# Fitting a helical minibinder to a GIY-YIG domain protein

How can a helix satisfy a surface where aromatic rings lie among both positive and negative charges? Its side chains must cover the nonpolar patches without leaving buried polar groups unpaired. That is the problem posed by this site on a GIY-YIG domain-containing protein from Pseudomonadota.

Target sequence, possibly one domain of the protein: MRNWYIYILKLELNSWYVGTAKGLRSRLRSHGKKSPYSTLNKNGAIKYIESGLTGKRKATHLHAAFRSIGDCFWVTEIENTITVALGQKYGFDKVRGGSIIHPWNHRLSDIKVENLIRRFSCSDIRLKYKLNEINLTQEKPFVFPLTRLRNT

Starting minibinder, 72 residues: DEELDEMSERLDQLLQRSGKRLILNPGPAQERLHRRAQRFHRRFERALERGDARRARRIFRRAVRRVERHLQ

Backbone model:
């Protein structure tokens, strides 16, 4: 049993990313990488999602984070349950994370979407998993880049 | 010791990746791969609890060969 973090990033194009990590700060920093060895922007902004998601939809801010004590199976279940909840609310073309790991230009088949919903739908995620939400106030805040204000 | 911590984190990742693959694409091959990742993870943790660093390193090398290359 170990401390794990489950986090939700808001992305460009009204999109979302859900992930887990043992070290939240270092994982968020790696999401800012343009390549495996990219550094964070000035002010620590996240530029790209690199975790096999071909993350061309840049993160705009850390939406929420939770701490959980468990094993990697427990946190993977939480990750998928949150991912499915966001997919049901905003559309599965707007969410990546958990088992939804394919590039943004690919769509899940209807059968796979139905299987994920059947397995991971939950009416009260905070109650089921007793999530401990993290205070996101920071003395040196992780500043997300501004969302693009217009298309060219 | 820092090396062993890195190996432990990598094994956690292999277990998560194999589990996520099994969830998305259920099937006997994915089940076998995930169970194999579980066995290596358990054996590695047991070796660490016993202070047997040489055994832990051997278990990790086998896990990379028997699990990680099948996750690409």
């Amino acid at each position: 049993m170990r401390n794990w973090y489950i986090y939700i990033l808001k992305l460009e194009l009204n999109s979302w990313y859900v992930g887990t990590a043992k070290g939240l700060r270092s994982r968020l920093r790696s999401h800012g990488k343009k390549s495996p060895y990219s550094t964070l922007n000035k002010n620590g902004a996240i530029k790209y999602i690199e975790s096999g998601l071909t993350g061309k939809r840049k993160a705009t801010h850390l939406h929420a984070a939770f701490r959980s004590i468990g094993d990697c199976f427990w946190v993977t279940e939480i990750e998928n349950t949150i991912t499915v909840a966001l997919g049901q609310k905003y559309g599965f073309d707007k969410v990546r994370g958990g088992s939804i790991i394919h590039p943004w230009n690919h769509r899940l088949s209807d059968i796979k979407v139905e299987n994920l919903i059947r397995r991971f739908s939950c009416s009260d995620i905070r109650l089921k998993y007793k999530l401990n939400e993290i205070n996101l106030t920071q003395e040196k805040p992780f500043v997300f880049p501004l969302t693009r204000l217009r298309n060219t | 010791d820092e090396e062993l911590d890195e190996m432990s984190e990598r094994l956690d990742q292999l277990l998560q990746r194999s589990g996520k693959r099994l969830i998305l694409n259920p099937g006997p091959a994915q089940e076998r791969l995930h169970r194999r990742a579980q066995r290596f993870h358990r054996r590695f943790e047991r070796a660490l609890e016993r202070g047997d660093a040489r055994r832990a390193r051997r278990i990790f090398r086998r896990a990379v060969r028997r699990v990680e290359r099948h996750l690409q």

Nothing here was made or tested in a laboratory; all structures and outcomes are computed.

Each step makes the substitutions in its heading and compares the variant with the parent, the top-ranked design at that point. Substituted residues belong to the binder, and their contact partners to the target. Because substitutions come in groups, an outcome belongs to the whole group.

## Step 1: Asp12 to Tyr, Lys20 to Tyr, His34 to Asn

In the binder's first helix, Asp12 forms salt bridges with target Arg2 and Lys22. Lys20 pairs with Glu79, lies against Thr76, Gly98 and Ser99, and makes a backbone hydrogen bond with Ser99. His34, in the second helix, touches Phe73. What happens when two tyrosines and an asparagine take over?

Prediction: The modelled interaction gets much weaker, and the variant cannot be placed reliably. Tyrosine's lack of charge may matter at both salt-bridging positions.

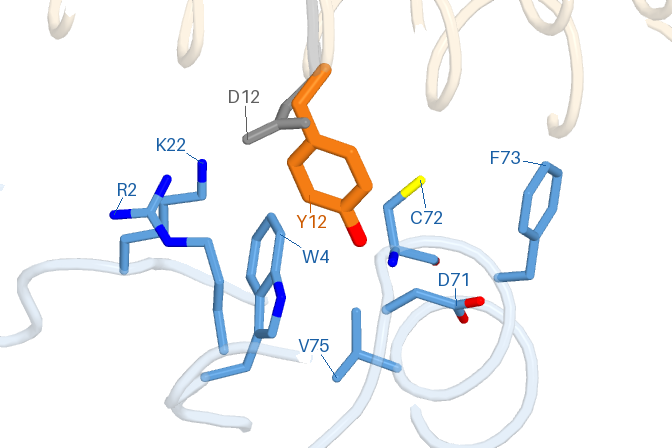
Asp12 to Tyr, overlaid on the parent's pose near target Arg2, Trp4 and Lys22, with the old side chain gray, the new one orange and target residues blue. Throughout, dashed lines are the polar contacts of just the one model drawn; only those that persist from model to model count as bonds in the text.

## Step 2: Leu15 to His, Lys20 to Arg, Asn25 to Leu

Leu15 rests against target Cys72 and Phe73, and Lys20 pairs with Glu79. Asn25, in the loop after the first helix, hydrogen-bonds to Lys112. How does the binder fare when positions 15 and 25 trade polarity and 20 stays positive?

Prediction: A large predicted loss, with no dependable binding geometry. Histidine may suit the nonpolar patch poorly, and leucine's side chain cannot hydrogen-bond.

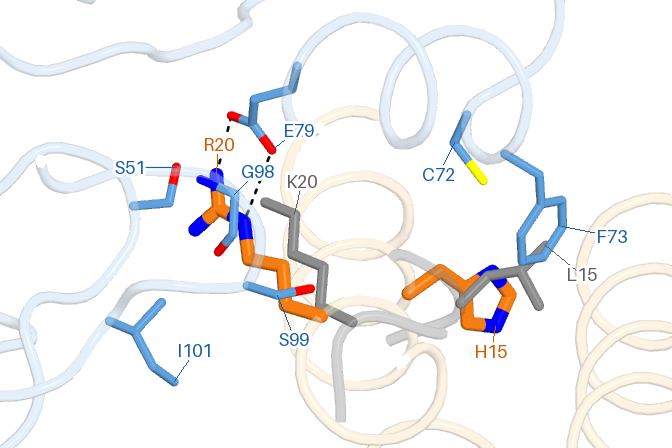
Lys20 to Arg and Leu15 to His, with target Cys72, Phe73, Glu79 and Ser99.

## Step 3: Glu9 to Met, Gln16 to Phe, Leu24 to Met

Glu9 touches target Lys22, and Leu24 touches Lys112. Gln16 lies against Trp4 and Cys72 while hydrogen-bonding to Thr20. What does a more hydrophobic first helix do?

Prediction: It ranks far lower, and its position is uncertain. One possible cost is that phenylalanine cannot supply glutamine's hydrogen bond.

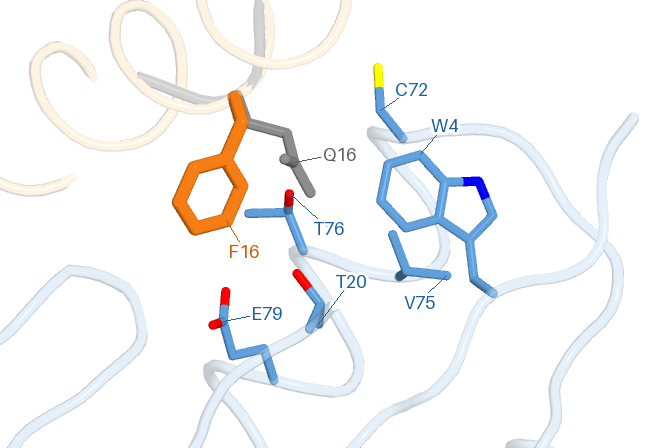
Gln16 to Phe, overlaid on the parent's pose beside target Trp4, Thr20 and Cys72.

## Step 4: Glu9 to Arg, Lys20 to Arg, Ile23 to Met

Glu9 sits by target Lys22, Lys20 pairs with Glu79, and Ile23 nestles against Ser99, Arg119 and Phe120. What follows from longer side chains at all three?

Prediction: Predicted binding is sharply reduced, and no trustworthy arrangement emerges. Arg9 would bring positive charge near target Lys22, while arginine's broad tip may not fit where Lys20 does.

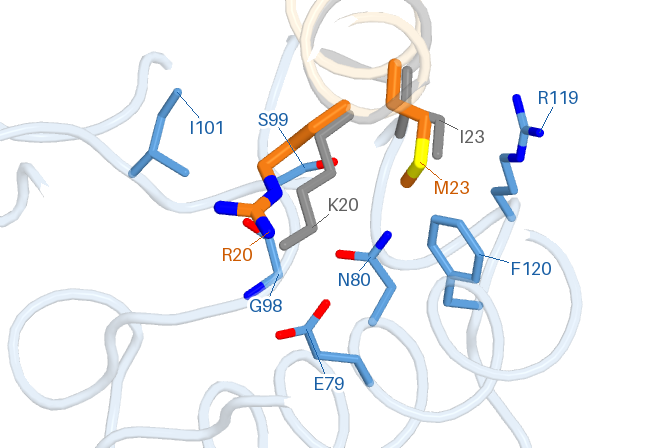
Lys20 to Arg and Ile23 to Met, overlaid on the parent's pose near target Glu79, Ser99 and Phe120.

## Step 5: Asp12 to Asn, Asn25 to His

Asp12 pairs with target Arg2 and Lys22, and Asn25 hydrogen-bonds to Lys112. How do an amide and an imidazole compare?

Prediction: The pair is predicted to weaken binding, though less than the preceding variants, and the placement is unreliable. Asparagine keeps aspartate's shape without its charge, suggesting that charge matters here, although His25 may share the responsibility.

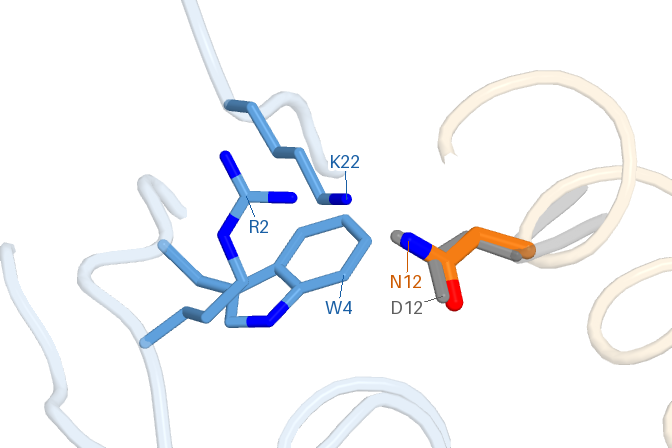
Asp12 to Asn, overlaid on the parent's pose with target Arg2, Trp4 and Lys22.

## Step 6: Asp12 to Glu, Lys20 to Met, Asn25 to Asp

Asp12 engages target Arg2 and Lys22, Lys20 engages Glu79, and Asn25 meets Lys112. What is the effect of a longer acid, a neutral chain and a new acid, respectively?

Prediction: The variant ranks much lower, without a credible binding mode. Methionine resembles lysine in length but cannot form a salt bridge with Glu79, a plausible cost.

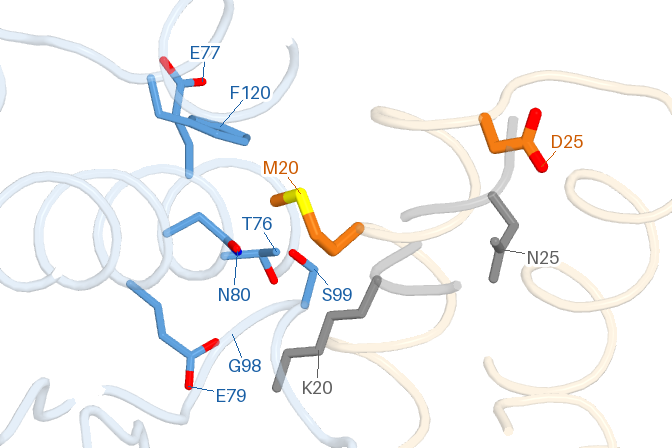
Lys20 to Met and Asn25 to Asp, with target Thr76, Glu79 and Ser99.

## Step 7: Leu15 to Phe, Gln16 to Asp, Leu24 to Phe

Leu15 covers target Cys72 and Phe73, Gln16 reaches Trp4, Cys72 and Thr20, and Leu24 meets Lys112. How does the site respond to two rings and a short acid?

Prediction: Modelled binding weakens greatly, leaving the complex poorly defined. The rings may crowd the interface, and aspartate may lack glutamine's reach.

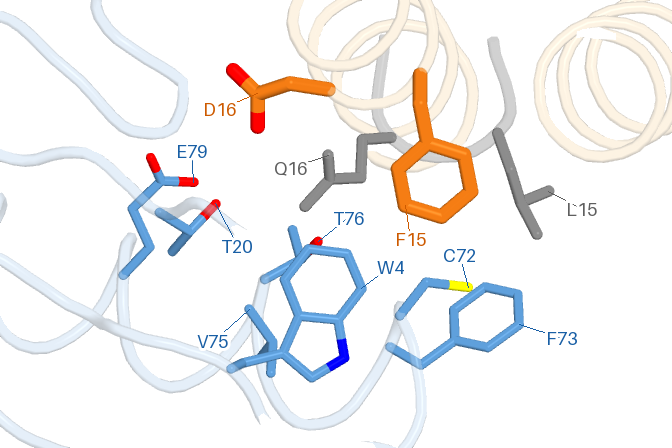
Gln16 to Asp and Leu15 to Phe, with target Trp4, Thr20, Cys72 and Phe73.

## Step 8: Gln13 to Glu, Leu24 to Ala, Asn25 to Glu

Gln13 only grazes target Arg27. Where the first helix ends, Leu24 touches Lys112 and Asn25 hydrogen-bonds to it. What comes of adding two acids and trimming the leucine?

Prediction: A large predicted gain, and this variant becomes the parent. Glu13 forms a salt bridge with Arg27. Ala24 touches Ile101 and makes a backbone hydrogen bond with Lys112, while Glu25 lies against Tyr48 and His102, hydrogen-bonding to both. Binder Arg21 also meets Tyr48, although Asp12 loses Arg2 and Gln38 loses Phe73. The smaller residue may let the helix end settle, bringing Glu25 to new partners.

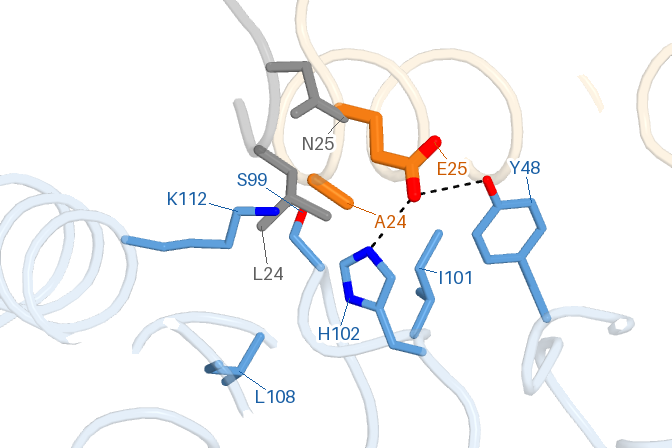
Leu24 to Ala and Asn25 to Glu, with target Tyr48, Ile101, His102 and Lys112.

## Step 9: Leu15 to Ala, Lys20 to Tyr, Glu25 to Lys

Leu15 contacts target Cys72 and Phe73, Lys20 pairs with Glu79, and Glu25 hydrogen-bonds to Tyr48 and His102. What do a truncation, a ring and a charge reversal do together?

Prediction: Predicted binding falls steeply, and the binder's location is unresolved. Likely costs include less nonpolar contact, a missing salt bridge and positive charge near target Lys112.

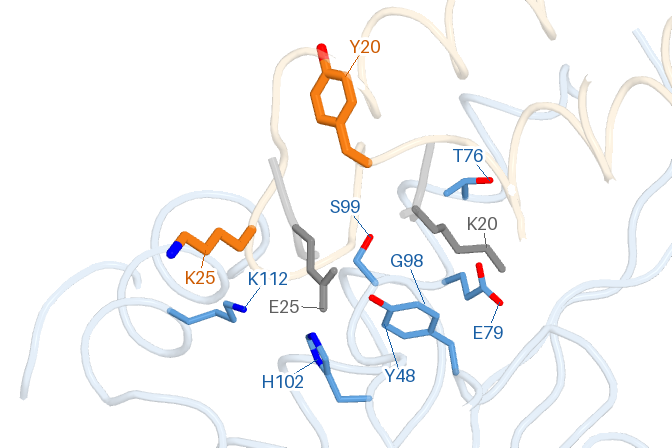
Lys20 to Tyr and Glu25 to Lys, overlaid on the parent's pose near target Tyr48, Glu79 and His102.

## Step 10: Gln16 to Tyr, Arg21 to Phe

Gln16 touches target Trp4 and Cys72 and now hydrogen-bonds to Thr20 and Thr76. Arg21 lies along Tyr48 and pairs with Glu50. How do aromatic side chains compare?

Prediction: They rank far lower, with no secure placement. Tyrosine's hydroxyl probably cannot sit where glutamine's amide does, and phenylalanine gives up the salt bridge.

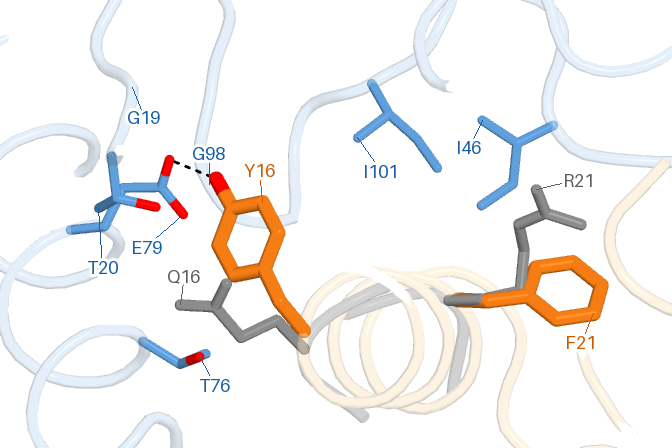
Gln16 to Tyr and Arg21 to Phe, with target Thr20, Thr76 and Glu79.

## Step 11: Asp12 to Glu, Gly19 to Leu

Asp12 now touches target Trp4 and Cys72 and pairs with Lys22. Gly19, within the first helix, has no consistent partner. What does extra carbon at these positions do?

Prediction: The modelled interaction gets stronger, and this variant is the new parent. Glu12 keeps those contacts, recovers the Arg2 salt bridge and hydrogen-bonds to the Cys72 backbone. Leu19 covers Phe73 and Thr76. Binder Ala24 gains Ser99 but loses its Lys112 hydrogen bond, and His34 meets Phe73 again.

Longer reach, added nonpolar contact and leucine's greater helix propensity may all contribute. Glu12 also appears in step 6, so that loss probably comes from its companions or the different parent.

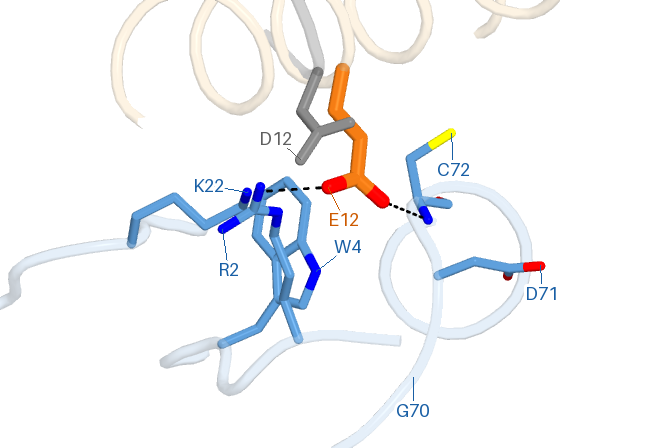
Asp12 to Glu, with target Arg2, Trp4, Lys22 and Cys72.

## Step 12: Arg17 to Pro, Ala24 to Leu, Glu25 to Asp

Arg17 pairs with target Glu50, and Ala24 touches Ser99 and Ile101. Glu25 now touches and hydrogen-bonds to His102 and forms a salt bridge with Lys112. What results from a proline, a restored leucine and a shorter acid?

Prediction: The set is predicted to weaken binding greatly. Pro17 has no lasting contact, Leu24 shifts to His102 and Lys112, and Asp25 keeps only Lys112. Binder Gln16 loses Cys72, while Gln38 regains Phe73. Proline lacks a backbone NH and may distort the helix, so the loss cannot be pinned on positions 24 and 25.

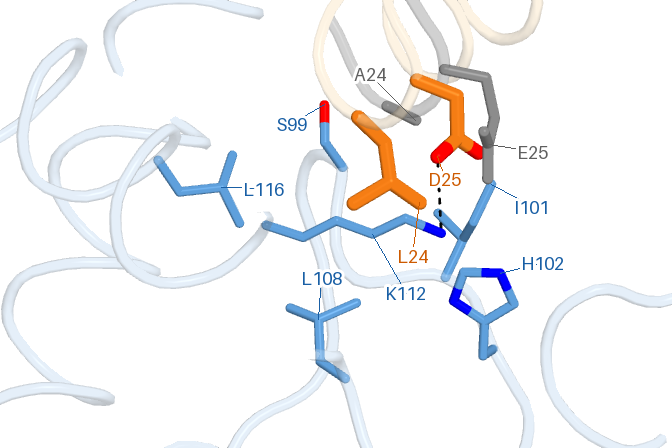
Ala24 to Leu and Glu25 to Asp, with target Ile101, His102 and Lys112.

## Step 13: Glu9 to Lys, Ile23 to Leu, Leu71 to Val

Glu9 now pairs with target Arg2, and Ile23 contacts Ser99, Arg119 and Phe120. Leu71, in the third helix, just brushes Glu50. How do a charge reversal and two aliphatic swaps fare?

Prediction: The predicted loss is large, and the docking uncertain. Repulsion between Lys9 and target Arg2 is plausible, though either swap could also disturb packing.

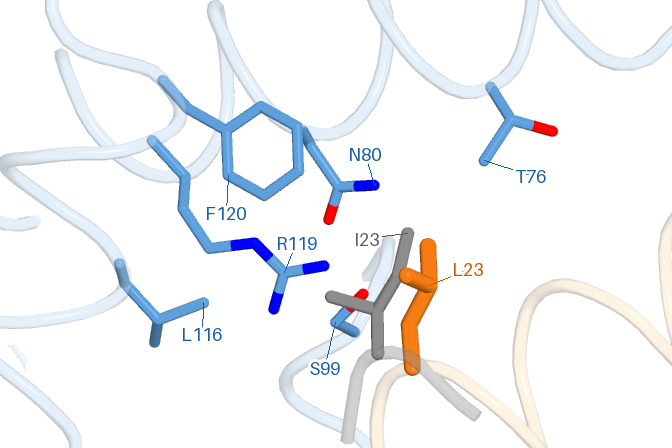
Ile23 to Leu, with target Ser99, Arg119 and Phe120.

## Step 14: Gln16 to Arg, Ile23 to Thr, Glu25 to Gly

Gln16 contacts target Trp4, Cys72, Thr20 and Thr76. Ile23 meets Ser99, Arg119 and Phe120, and Glu25 holds His102 and Lys112. What happens when the first grows and the others shrink?

Prediction: The variant ranks far lower, even though Arg16 keeps glutamine's partners and adds a salt bridge with Glu79. Thr23 loses Arg119, and Gly25 holds nothing consistently. Binder Glu9 loses its close packing with Arg2, and Glu12 loses Cys72. The new salt bridge apparently cannot offset loosening at both ends of the interface.

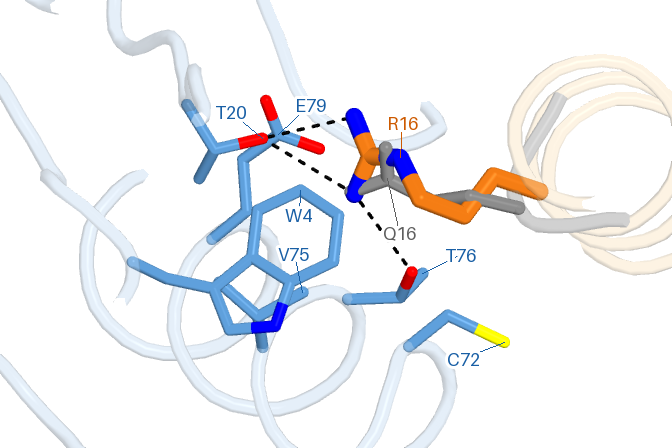
Gln16 to Arg, with target Trp4, Thr20, Thr76 and Glu79.

## Step 15: Gln16 to Tyr, Leu19 to Lys, Lys20 to Arg

Gln16 hydrogen-bonds to target Thr20 and Thr76, Leu19 covers Phe73 and Thr76, and Lys20 engages Glu79, Gly98 and Ser99. How does this stretch respond to a ring and two long cations?

Prediction: Predicted binding is greatly reduced, with no convincing placement. Lys19 would put charge against an aromatic patch, and the bulkier residues at 16 and 20 may crowd the interface.

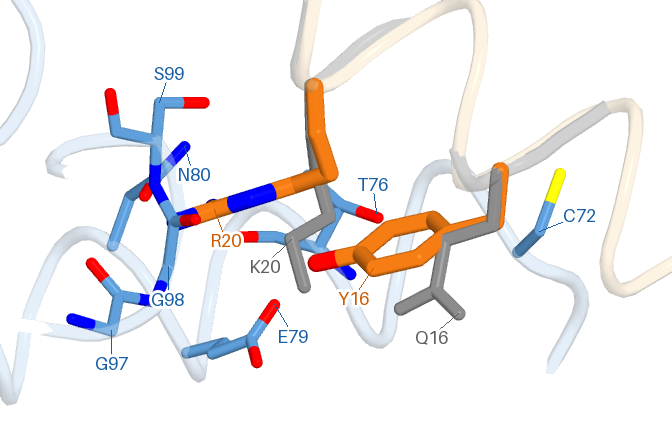
Gln16 to Tyr and Lys20 to Arg, overlaid on the parent's pose near target Thr76, Glu79 and Ser99.

## Step 16: Glu9 to Asp, Leu15 to Val, Ile23 to Gln

Glu9 pairs with target Arg2, Leu15 touches Cys72 and Phe73, and Ile23 meets Ser99, Arg119 and Phe120. What do two shorter side chains and an amide change?

Prediction: Predicted binding is essentially unchanged, and the parent stays. Asp9 switches to Lys22, and Val15 keeps only Cys72. Gln23 retains Ser99, hydrogen-bonds to Asn80 and makes a backbone hydrogen bond with Lys112. Binder Glu25 regains Tyr48, while Lys20 loses its Ser99 hydrogen bond and Ala24 its Ser99 contact. New polar contacts may roughly balance the lost ones.

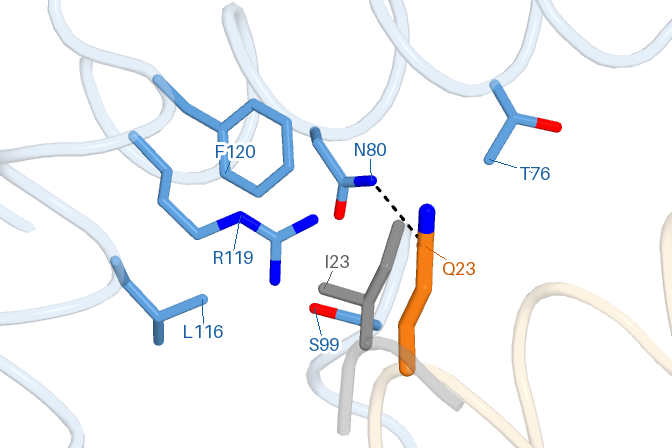
Ile23 to Gln, with target Asn80, Ser99, Arg119 and Phe120.

## The resulting design

The step 11 variant is best overall, ranking far above the start with a confidently modelled interface. It carries Asp12 to Glu, Gln13 to Glu, Gly19 to Leu, Leu24 to Ala and Asn25 to Glu. The salt bridge from Glu13 to target Arg27 is not among its final contacts.

Final sequence: DEELDEMSERLEELLQRSLKRLIAEPGPAQERLHRRAQRFHRRFERALERGDARRARRIFRRAVRRVERHLQ

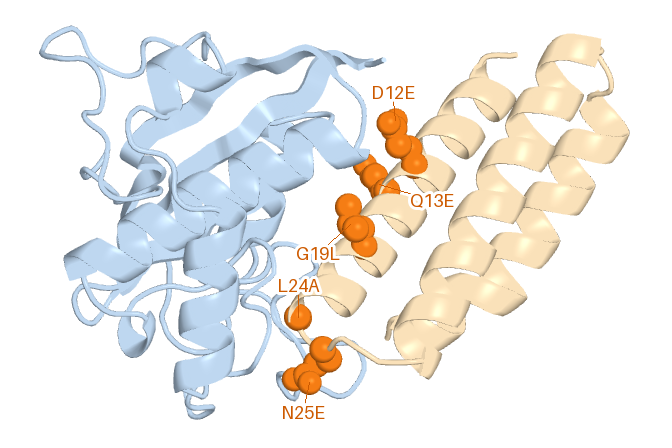
The final complex, with the target pale blue, the binder pale orange and side chains that differ from the start as orange spheres.

## What this target wants from a binder

The predictions favor an interface carried by the first helix and the following loop, though no position is tested alone. Near the helix's start, they favor acids facing target Arg2 and Lys22: Glu12, supported by Asp5 and Glu9.

In the middle, they favor Leu15 and Leu19 against target Phe73, Gln16 hydrogen-bonding to Thr20 and Thr76, and Lys20 paired with Glu79. Every variant replacing Gln16 or Lys20 ranks far lower. Binder Arg17 and Arg21 add salt bridges with target Glu50.

At the far end, they favor a small Ala24 beside target Ile101 and Glu25 reaching His102 and Lys112. Binder Ile23 meets target Phe120, but Gln23 ranks about equally when combined with Asp9 and Val15.

The predictions disfavor combinations that put positive charge at binder positions 9, 19 or 25, remove the acid at 12, place aromatic rings at 16 or 20, or insert proline into the binding helix.